# Minibinder mutations at the interface with toxin YoeB

The target is toxin YoeB from Candidatus Uhrbacteria.

Target sequence: MPVTIWYAPEFKRDYKKLPDEVKEALKARGLLFQGHPFHPLLKTHKLAGALDGVFAFTVDFRHRVLFRFMGKDVVMLLRVGDHSVYRRR

Starting binder sequence: DKKKKRLTKQIKKAIKKMKNKKVKKALKKLLKALIEADENEEISAEEIDESYMRNTMDIFFMMLESDSDDEELAVFNGIANLLFRLFRAIRSR

Predicted structure:
């Protein structure tokens, strides 16, 4: 079963700042994520510390999406960006 | 069937609240596609899943590219939830 994807306003603002090639990578990875959130290519993993309860998946070599589960079938996308995304909160 | 009809009415009503005409049109198209898939016994579960995923992802990126405000995002998230419930009802027959 695919997941339903919501997004936070901050995610949209982050997305608009991305280079076009990263936006295209996100489109491809988004489809994979929708069907298989823990697919090995995504390297989906749980974060710790200040980001406890948050997960990350890989868009490309430098970029990540941060997200939370809102239930079994719903995901809220929080942030997208390079390594600074872990600090910006 | 009665649940599906109620969800369809709720979705149509909720779509009217959307401001973005391109997103509104795409949501109506997705709703129509789900109803037609439900009526056609020859469409496989996998075909329904693929169509749902492609359409929802396309609309998701339309929203990301738009100038929608936080209120319209909340309306959109509500519609997405209703569409998911309809999709599940169609898949669980």
């Amino acid at each position: 079963m695919p997941v339903t994807i919501w997004y936070a306003p901050e995610f949209k603002r982050d997305y608009k700042k991305l280079p076009d090639e990263v936006k295209e990578a996100l489109k491809a990875r988004g489809l994979l994520f929708q069907g298989h959130p823990f697919h090995p290519l995504l390297k989906t993993h749980k974060l710790a510390g200040a980001l406890d309860g948050v997960f990350a998946f890989t868009v490309d070599f430098r970029h990540r999406v941060l997200f939370r589960f809102m239930g079994k079938d719903v995901v809220m996308l929080l942030r997208v960006g390079d390594h600074s995304v872990y600090r910006r909160r | 069937d009665k649940k599906k009809k109620r969800l369809t009415k709720q979705i149509k009503k909720a779509i009217k609240k959307m401001k973005n005409k391109k997103v509104k049109k795409a949501l109506k198209k997705l709703l129509k596609a789900l109803i037609e898939a439900d009526e056609n016994e020859e469409i496989s579960a996998e075909e329904i899943d693929e169509s749902y995923m492609r359409n929802t992802m396309d609309i998701f990126f339309m929203m990301l590219e738009s100038d929608s405000d936080d209120e319209e995002l909340a309306v959109f998230n509500g519609i997405a939830n209703l569409l998911f419930r309809l999709f599940r009802a169609i898949r669980s027959r």

All structures here, and all verdicts on whether binding grows, shrinks or holds steady, are computed rather than measured.

## The contact face of binder helices 3 and 4

Round 1 applies F60A/M63E/F84N to the starting binder, the first template (the best design so far), and gives a large predicted loss. In the template, Phe60 rests against target Ile5, Tyr7 and Leu77, Met63 against Tyr7, and Phe84 against Thr4 and Asp73. The variant cannot be placed reliably on the target. Removing so much hydrophobic surface is a plausible cause, though no single mutation can be blamed.

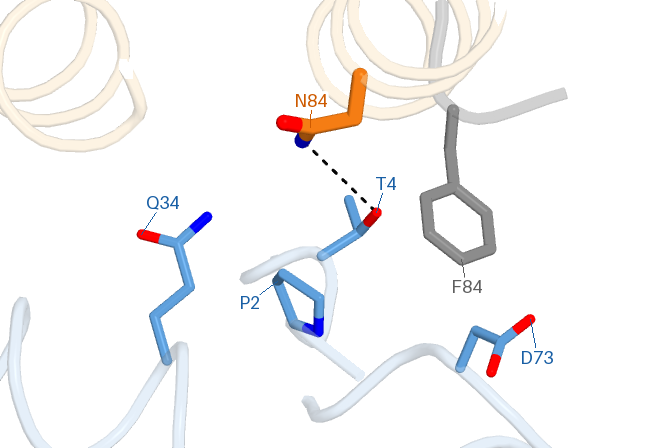
F84N beside target Pro2, Thr4, Gln34 and Asp73, with the old side chain gray, the new one orange and target residues blue. Each close-up shows one of several predicted models, with close polar atoms joined by dashes; the description keeps to bonds found in a majority of the models.

In round 2, M57V/E65Y/N77I makes the modelled interaction much weaker. Binder Met57 had been lying against target Gly30, Leu31 and Gln34, while Glu65 hydrogen-bonded to target Tyr15 and Asn77 touched target Trp6. With no dependable structure for the variant, the effects of shortening the methionine and replacing the polar side chains remain unresolved.

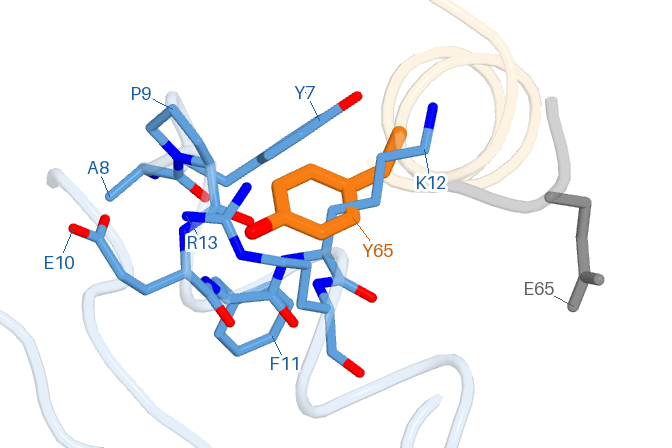
E65Y overlaid on the template's pose, with target residues Tyr7 through Arg13.

Round 3 tries E65D, and predicted binding is essentially unchanged. Like the glutamate, binder Asp65 touches target Tyr15 and hydrogen-bonds to it, so a shorter carboxylate appears able to do the same job. Binder Asp70 also picks up a salt bridge to target Arg13, without evident benefit. The template keeps Glu65.

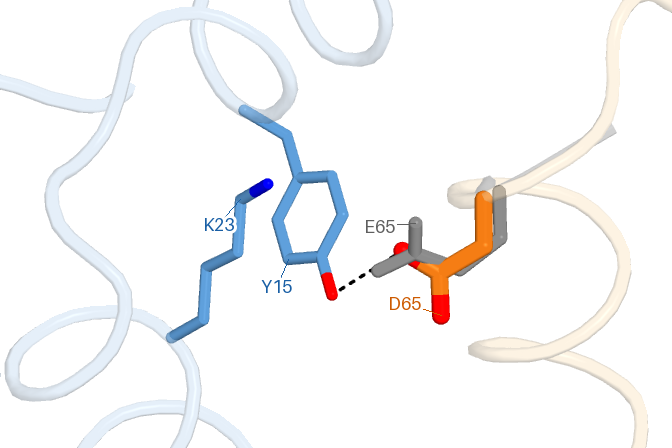
E65D with target Tyr15 and Lys23.

A14L/M53L/L73I, in round 4, is predicted to be very harmful. Binder Ala14 sits in helix 1 and has no lasting contact with the target. Met53 of helix 3 meets target Pro2, Leu31, Gln34 and Gly35, and Leu73 of helix 4 meets target Tyr7 and Pro9. All the replacements are hydrophobic, yet the variant has no clear binding position. This suggests a problem of shape, either at the interface or within the binder's own fold.

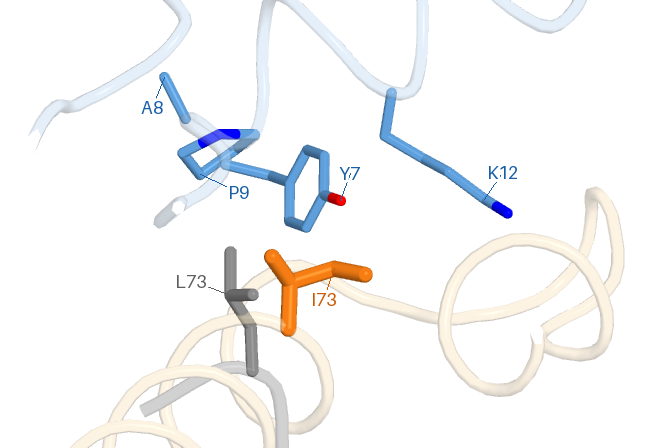
L73I near target Tyr7, Ala8, Pro9 and Lys12.

## Around the target's Thr4–Tyr7 strand and Tyr15

Round 5 introduces N81Y, for a large predicted gain. Asn81, in binder helix 4, only grazes target Trp6, whereas the tyrosine lies against the target's strand residues Thr4 and Val74. The larger ring probably covers surface that asparagine cannot reach, which seems to outweigh binder Met53 losing touch with target Leu31. This variant becomes the template.

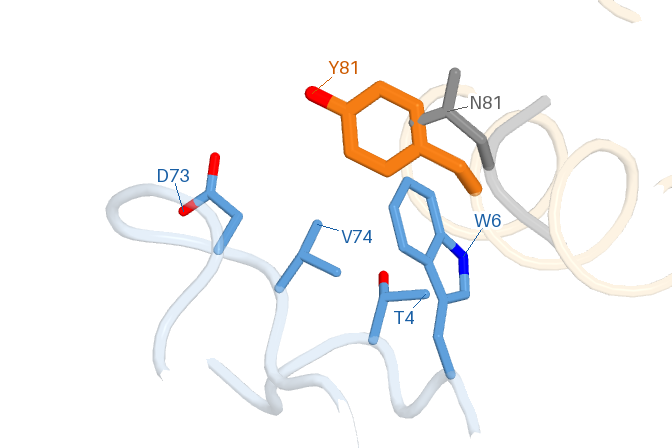
N81Y among target Thr4, Trp6, Asp73 and Val74.

With F60M/E65R/D70K in round 6, the modelled interaction gets far weaker. The mutations replace the binder's ring next to target Tyr7, its hydrogen-bond partner for target Tyr15, and the aspartate resting on target Pro9. No trustworthy complex emerges. Turning acids into bases near a target helix that carries Lys12, Arg13 and Lys16 could cause repulsion, but that cannot be separated from the change at position 60.

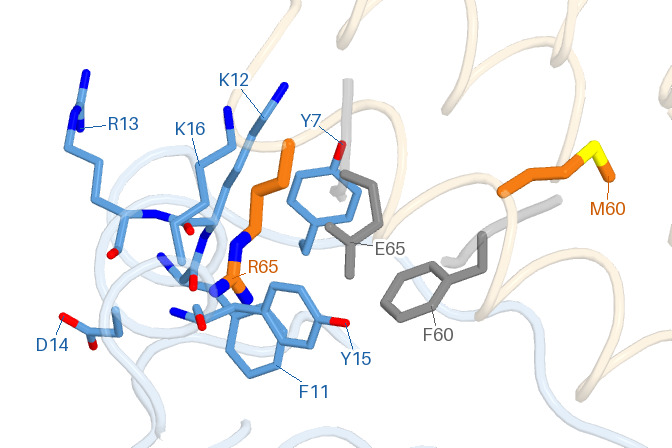
F60M/E65R overlaid on the template's pose, with target Tyr7 and Phe11 through Lys16.

Round 7 makes the single mutation M63Q, and the predicted loss is large. Binder Met63 leans on target Tyr7 and forms backbone hydrogen bonds with Tyr7 and Lys12. The glutamine's contacts are unknown because the variant's placement is uncertain. Since glutamine is similar in length but polar, the likely requirement is a nonpolar surface against the tyrosine ring.

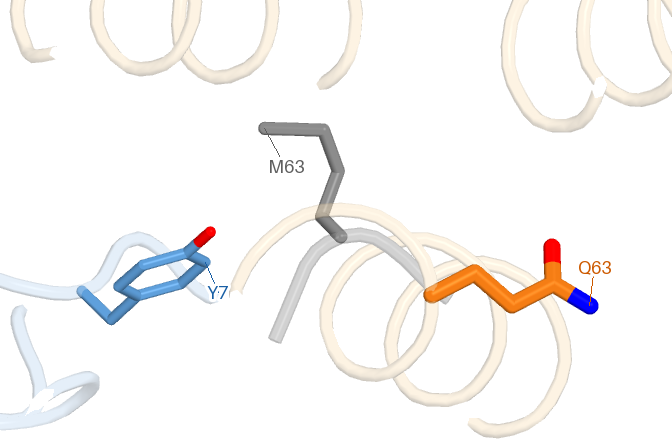
M63Q overlaid on the template's pose, next to target Tyr7.

N77R, the mutation in round 8, is predicted to be severely harmful. Binder Asn77 lies against target Trp6 and shares a backbone hydrogen bond with it, while the arginine variant finds no convincing fit. A long, positively charged side chain may be hard to accommodate where helix 4 runs so close to the target's strand.

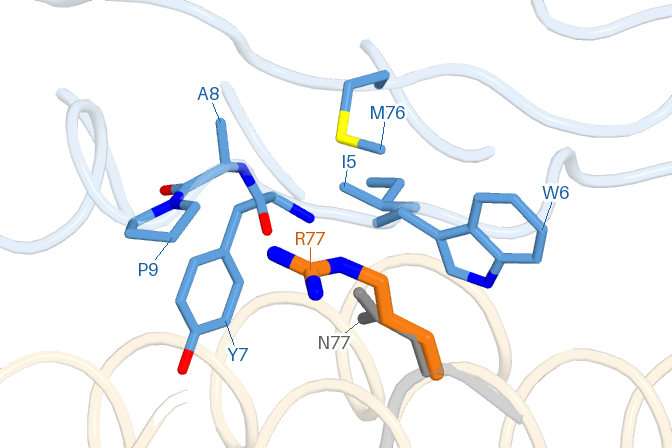
N77R overlaid on the template's pose, with target Ile5 through Pro9 and Met76.

In round 9, L64K weakens the modelled interaction sharply. Binder Leu64 nestles among target Tyr7, Phe11, Lys12 and Tyr15. Lysine still reaches the aromatic residues but no longer touches Lys12, and its neighbours loosen: binder Phe60 leaves target Leu77, Phe61 leaves target Leu26, and Met63 loses its backbone hydrogen bond with target Tyr7. New contacts, including a salt bridge from binder Glu65 to target Lys23, do not make up the difference. The probable cost is burying a charge in a largely aromatic pocket.

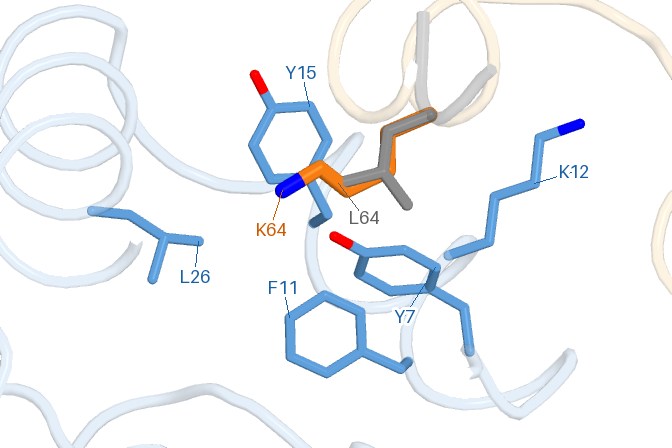
L64K among target Tyr7, Phe11, Lys12, Tyr15 and Leu26.

## The target's N-terminus and Asp73

Round 10 tests R88E, which is predicted to be harmless but no improvement. Binder Arg88 touches target Met1 and forms a salt bridge with target Asp73. Glutamate keeps the Met1 contact while putting a like charge near Asp73. Tolerance of this reversal suggests that the salt bridge contributes little, as is common for ion pairs exposed to water. Arg88 stays in the template.

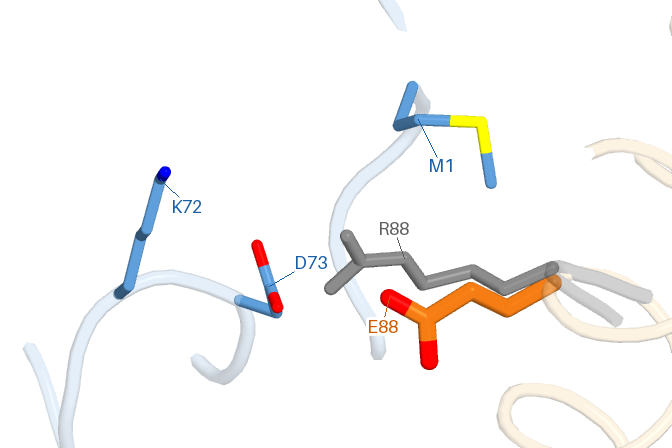
R88E with target Met1, Lys72 and Asp73.

M53T follows in round 11 and brings a predicted loss. In the current template, Met53 spans target Pro2 and Gln34, but threonine reaches only Gln34. The shorter, more polar side chain apparently cannot bridge the target's N-terminal segment and its nearby helix.

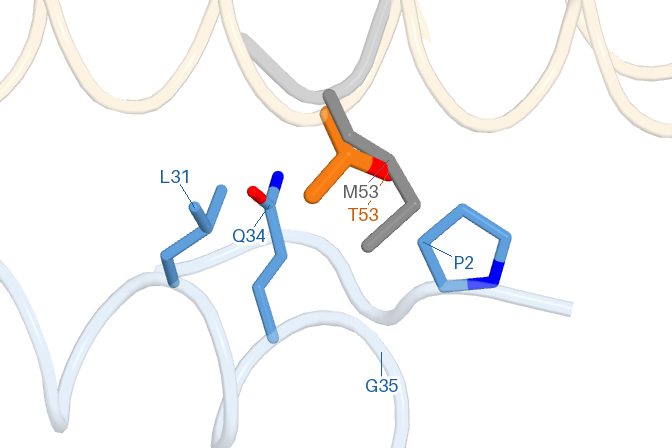
M53T near target Pro2, Leu31, Gln34 and Gly35.

Round 12 takes F84N alone, and the modelled interaction gets stronger. Binder Phe84 rests against target Asp73, whereas the asparagine hydrogen-bonds to the backbone of target Pro2. Binder Arg88 also gains a hydrogen bond to that backbone and settles against Asp73, and binder Met53 regains target Leu31. A small amide seems better matched than a phenyl ring to a patch of backbone groups and a carboxylate.

F84N joins N81Y in the template. Its presence in round 1 shows why a poor combination says little about each member, although that earlier variant also lacked Tyr81.

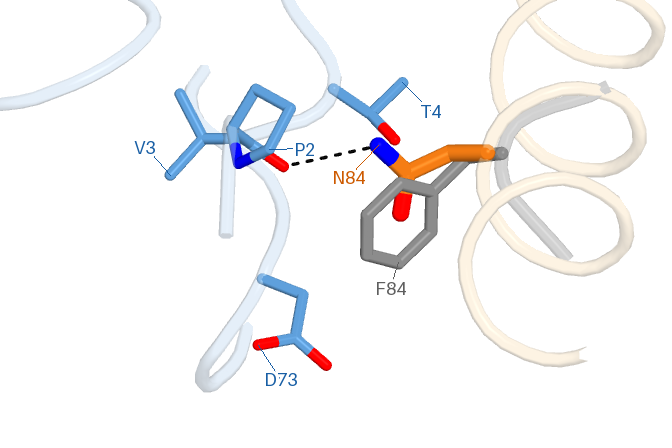
F84N beside target Pro2, Val3, Thr4 and Asp73.

## The hydrophobic centre and its rim

Round 13 combines F61E/N77Y/R88K, with no appreciable change in predicted binding. Binder Phe61 had contacted target Tyr15, Leu26 and Lys27; glutamate instead forms a salt bridge with Lys27 while sitting close to the like charge of target Glu24. Binder Tyr77 keeps the asparagine's contacts with target Trp6, reaches target Met76 and hydrogen-bonds to the backbone of target Tyr7. Binder Lys88 retains the contact with target Met1 and the salt bridge to Asp73, but gives up the hydrogen bond to Pro2.

Gains and losses may be cancelling, so none of these mutations can be called neutral alone. Position 77 can evidently hold a large ring, at least in this company. The template is unchanged.

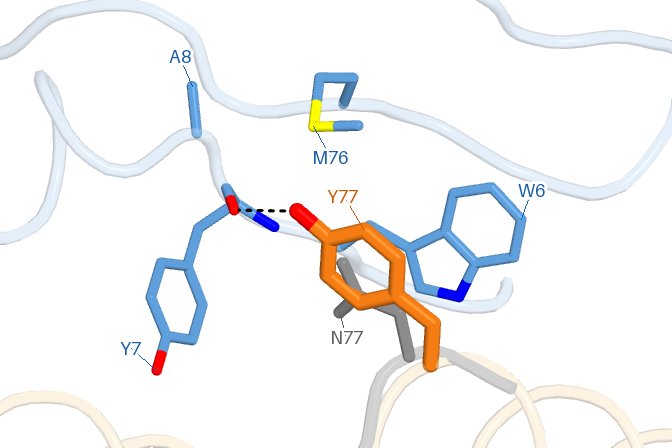
N77Y with target Trp6, Tyr7, Ala8 and Met76.

In round 14, F60L/L73I/R91I is predicted to be helpful. Binder Leu60 keeps the phenylalanine's contact with target Tyr7 but not those with Ile5 and Leu77. Ile73 still lies on target Tyr7 and Pro9, and Ile91 touches target Met1 as the arginine did. Elsewhere, binder Phe76 now meets target Tyr7, Asn77 hydrogen-bonds to that tyrosine's backbone, and Tyr81 reaches target Trp6. Binder Met53 and Phe87 lose target Leu31 and Met1, respectively.

One reading is that helix 4 seats more closely along the target's strand, though the credit cannot be assigned to any one mutation. All three are carried into the template.

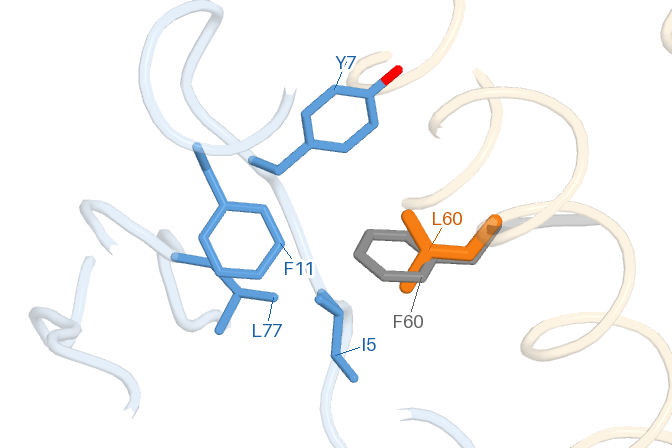
F60L among target Ile5, Tyr7, Phe11 and Leu77.

Round 15 makes M57I, at a large predicted loss. Binder Met57 fits against Gly30, Leu31 and Gln34 on a target helix, and the isoleucine variant yields no reliable complex. Glycine leaves a shallow hollow in a helix surface, which a flexible, unbranched methionine may fill better than a shorter, β-branched residue. Valine at this position in round 2 is consistent with that idea, though it came with other mutations.

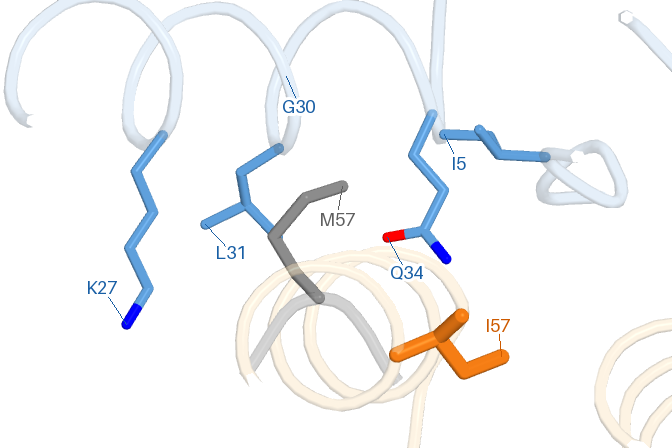
M57I overlaid on the template's pose, with target Ile5, Lys27, Gly30, Leu31 and Gln34.

R88P, in round 16, leaves the modelled interaction weaker. Proline still touches target Met1 but loses the arginine's contacts with target Asp73 and its hydrogen bond to the Pro2 backbone. Binder Asn84 gains a hydrogen bond to target Thr4. Because glutamate and, in a combination, lysine are tolerated here in earlier templates, the lost polar contacts are unlikely to be the whole explanation. Proline, which lacks a backbone amide hydrogen, may also distort helix 4.

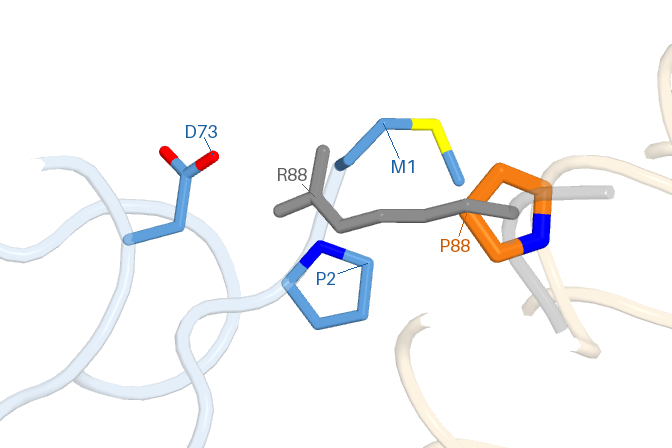
R88P near target Met1, Pro2 and Asp73.

Round 17 applies R54L/E65V/N77M and is predicted to be very harmful. Binder Arg54 only brushes target Leu31. Glu65, however, hydrogen-bonds to target Tyr15 and pairs with target Lys23, and Asn77 makes hydrogen bonds with target Trp6 and Tyr7. The variant's position on the target is undetermined, so the loss of these polar contacts is only a possible explanation. The template stays as it is.

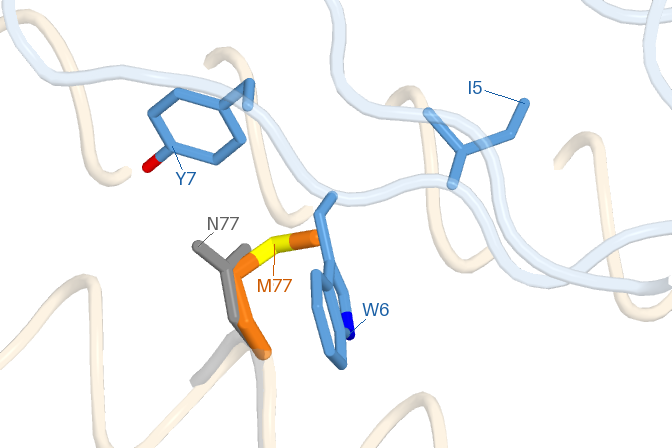
N77M overlaid on the template's pose, with target Ile5, Trp6 and Tyr7.

## The whole interface

The best design overall is the template from round 14, which carries F60L/L73I/N81Y/F84N/R91I. It shows a large predicted gain over the starting binder, and its interface is modelled with confidence.

Final binder sequence: DKKKKRLTKQIKKAIKKMKNKKVKKALKKLLKALIEADENEEISAEEIDESYMRNTMDILFMMLESDSDDEEIAVFNGIAYLLNRLFRAIISR

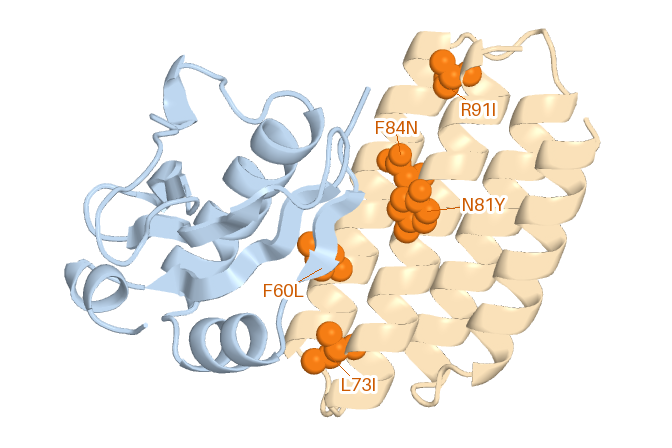
The final complex, with the target pale blue, the binder pale orange and the side chains that differ from the start shown as orange spheres.

The predictions favor a binder whose helix 3 presents a closely fitted nonpolar face. Leucine suits position 64, among target Tyr7, Phe11 and Tyr15. Methionine suits position 63 against target Tyr7, position 57 over target Gly30, and position 53 between target Pro2 and Gln34. Single mutations support each of these preferences. Position 60 need not be aromatic, since leucine serves there alongside Ile73 and Ile91.

On helix 4, they favor tyrosine at 81 to cover target Trp6 and Val74, and a small hydrogen-bonding asparagine at 84 beside the backbone of target Pro2. Position 77 does well with asparagine and accepts tyrosine in one combination. Back on helix 3, either acid at 65 can partner target Tyr15; other residues there appear only in combinations predicted to be harmful. The charge at binder position 88 seems to matter little.

The changes that the predictions argue against are a positive charge at binder position 64 or 77, a polar replacement at 63, a shorter β-branched side chain at 53 or 57, and proline at 88.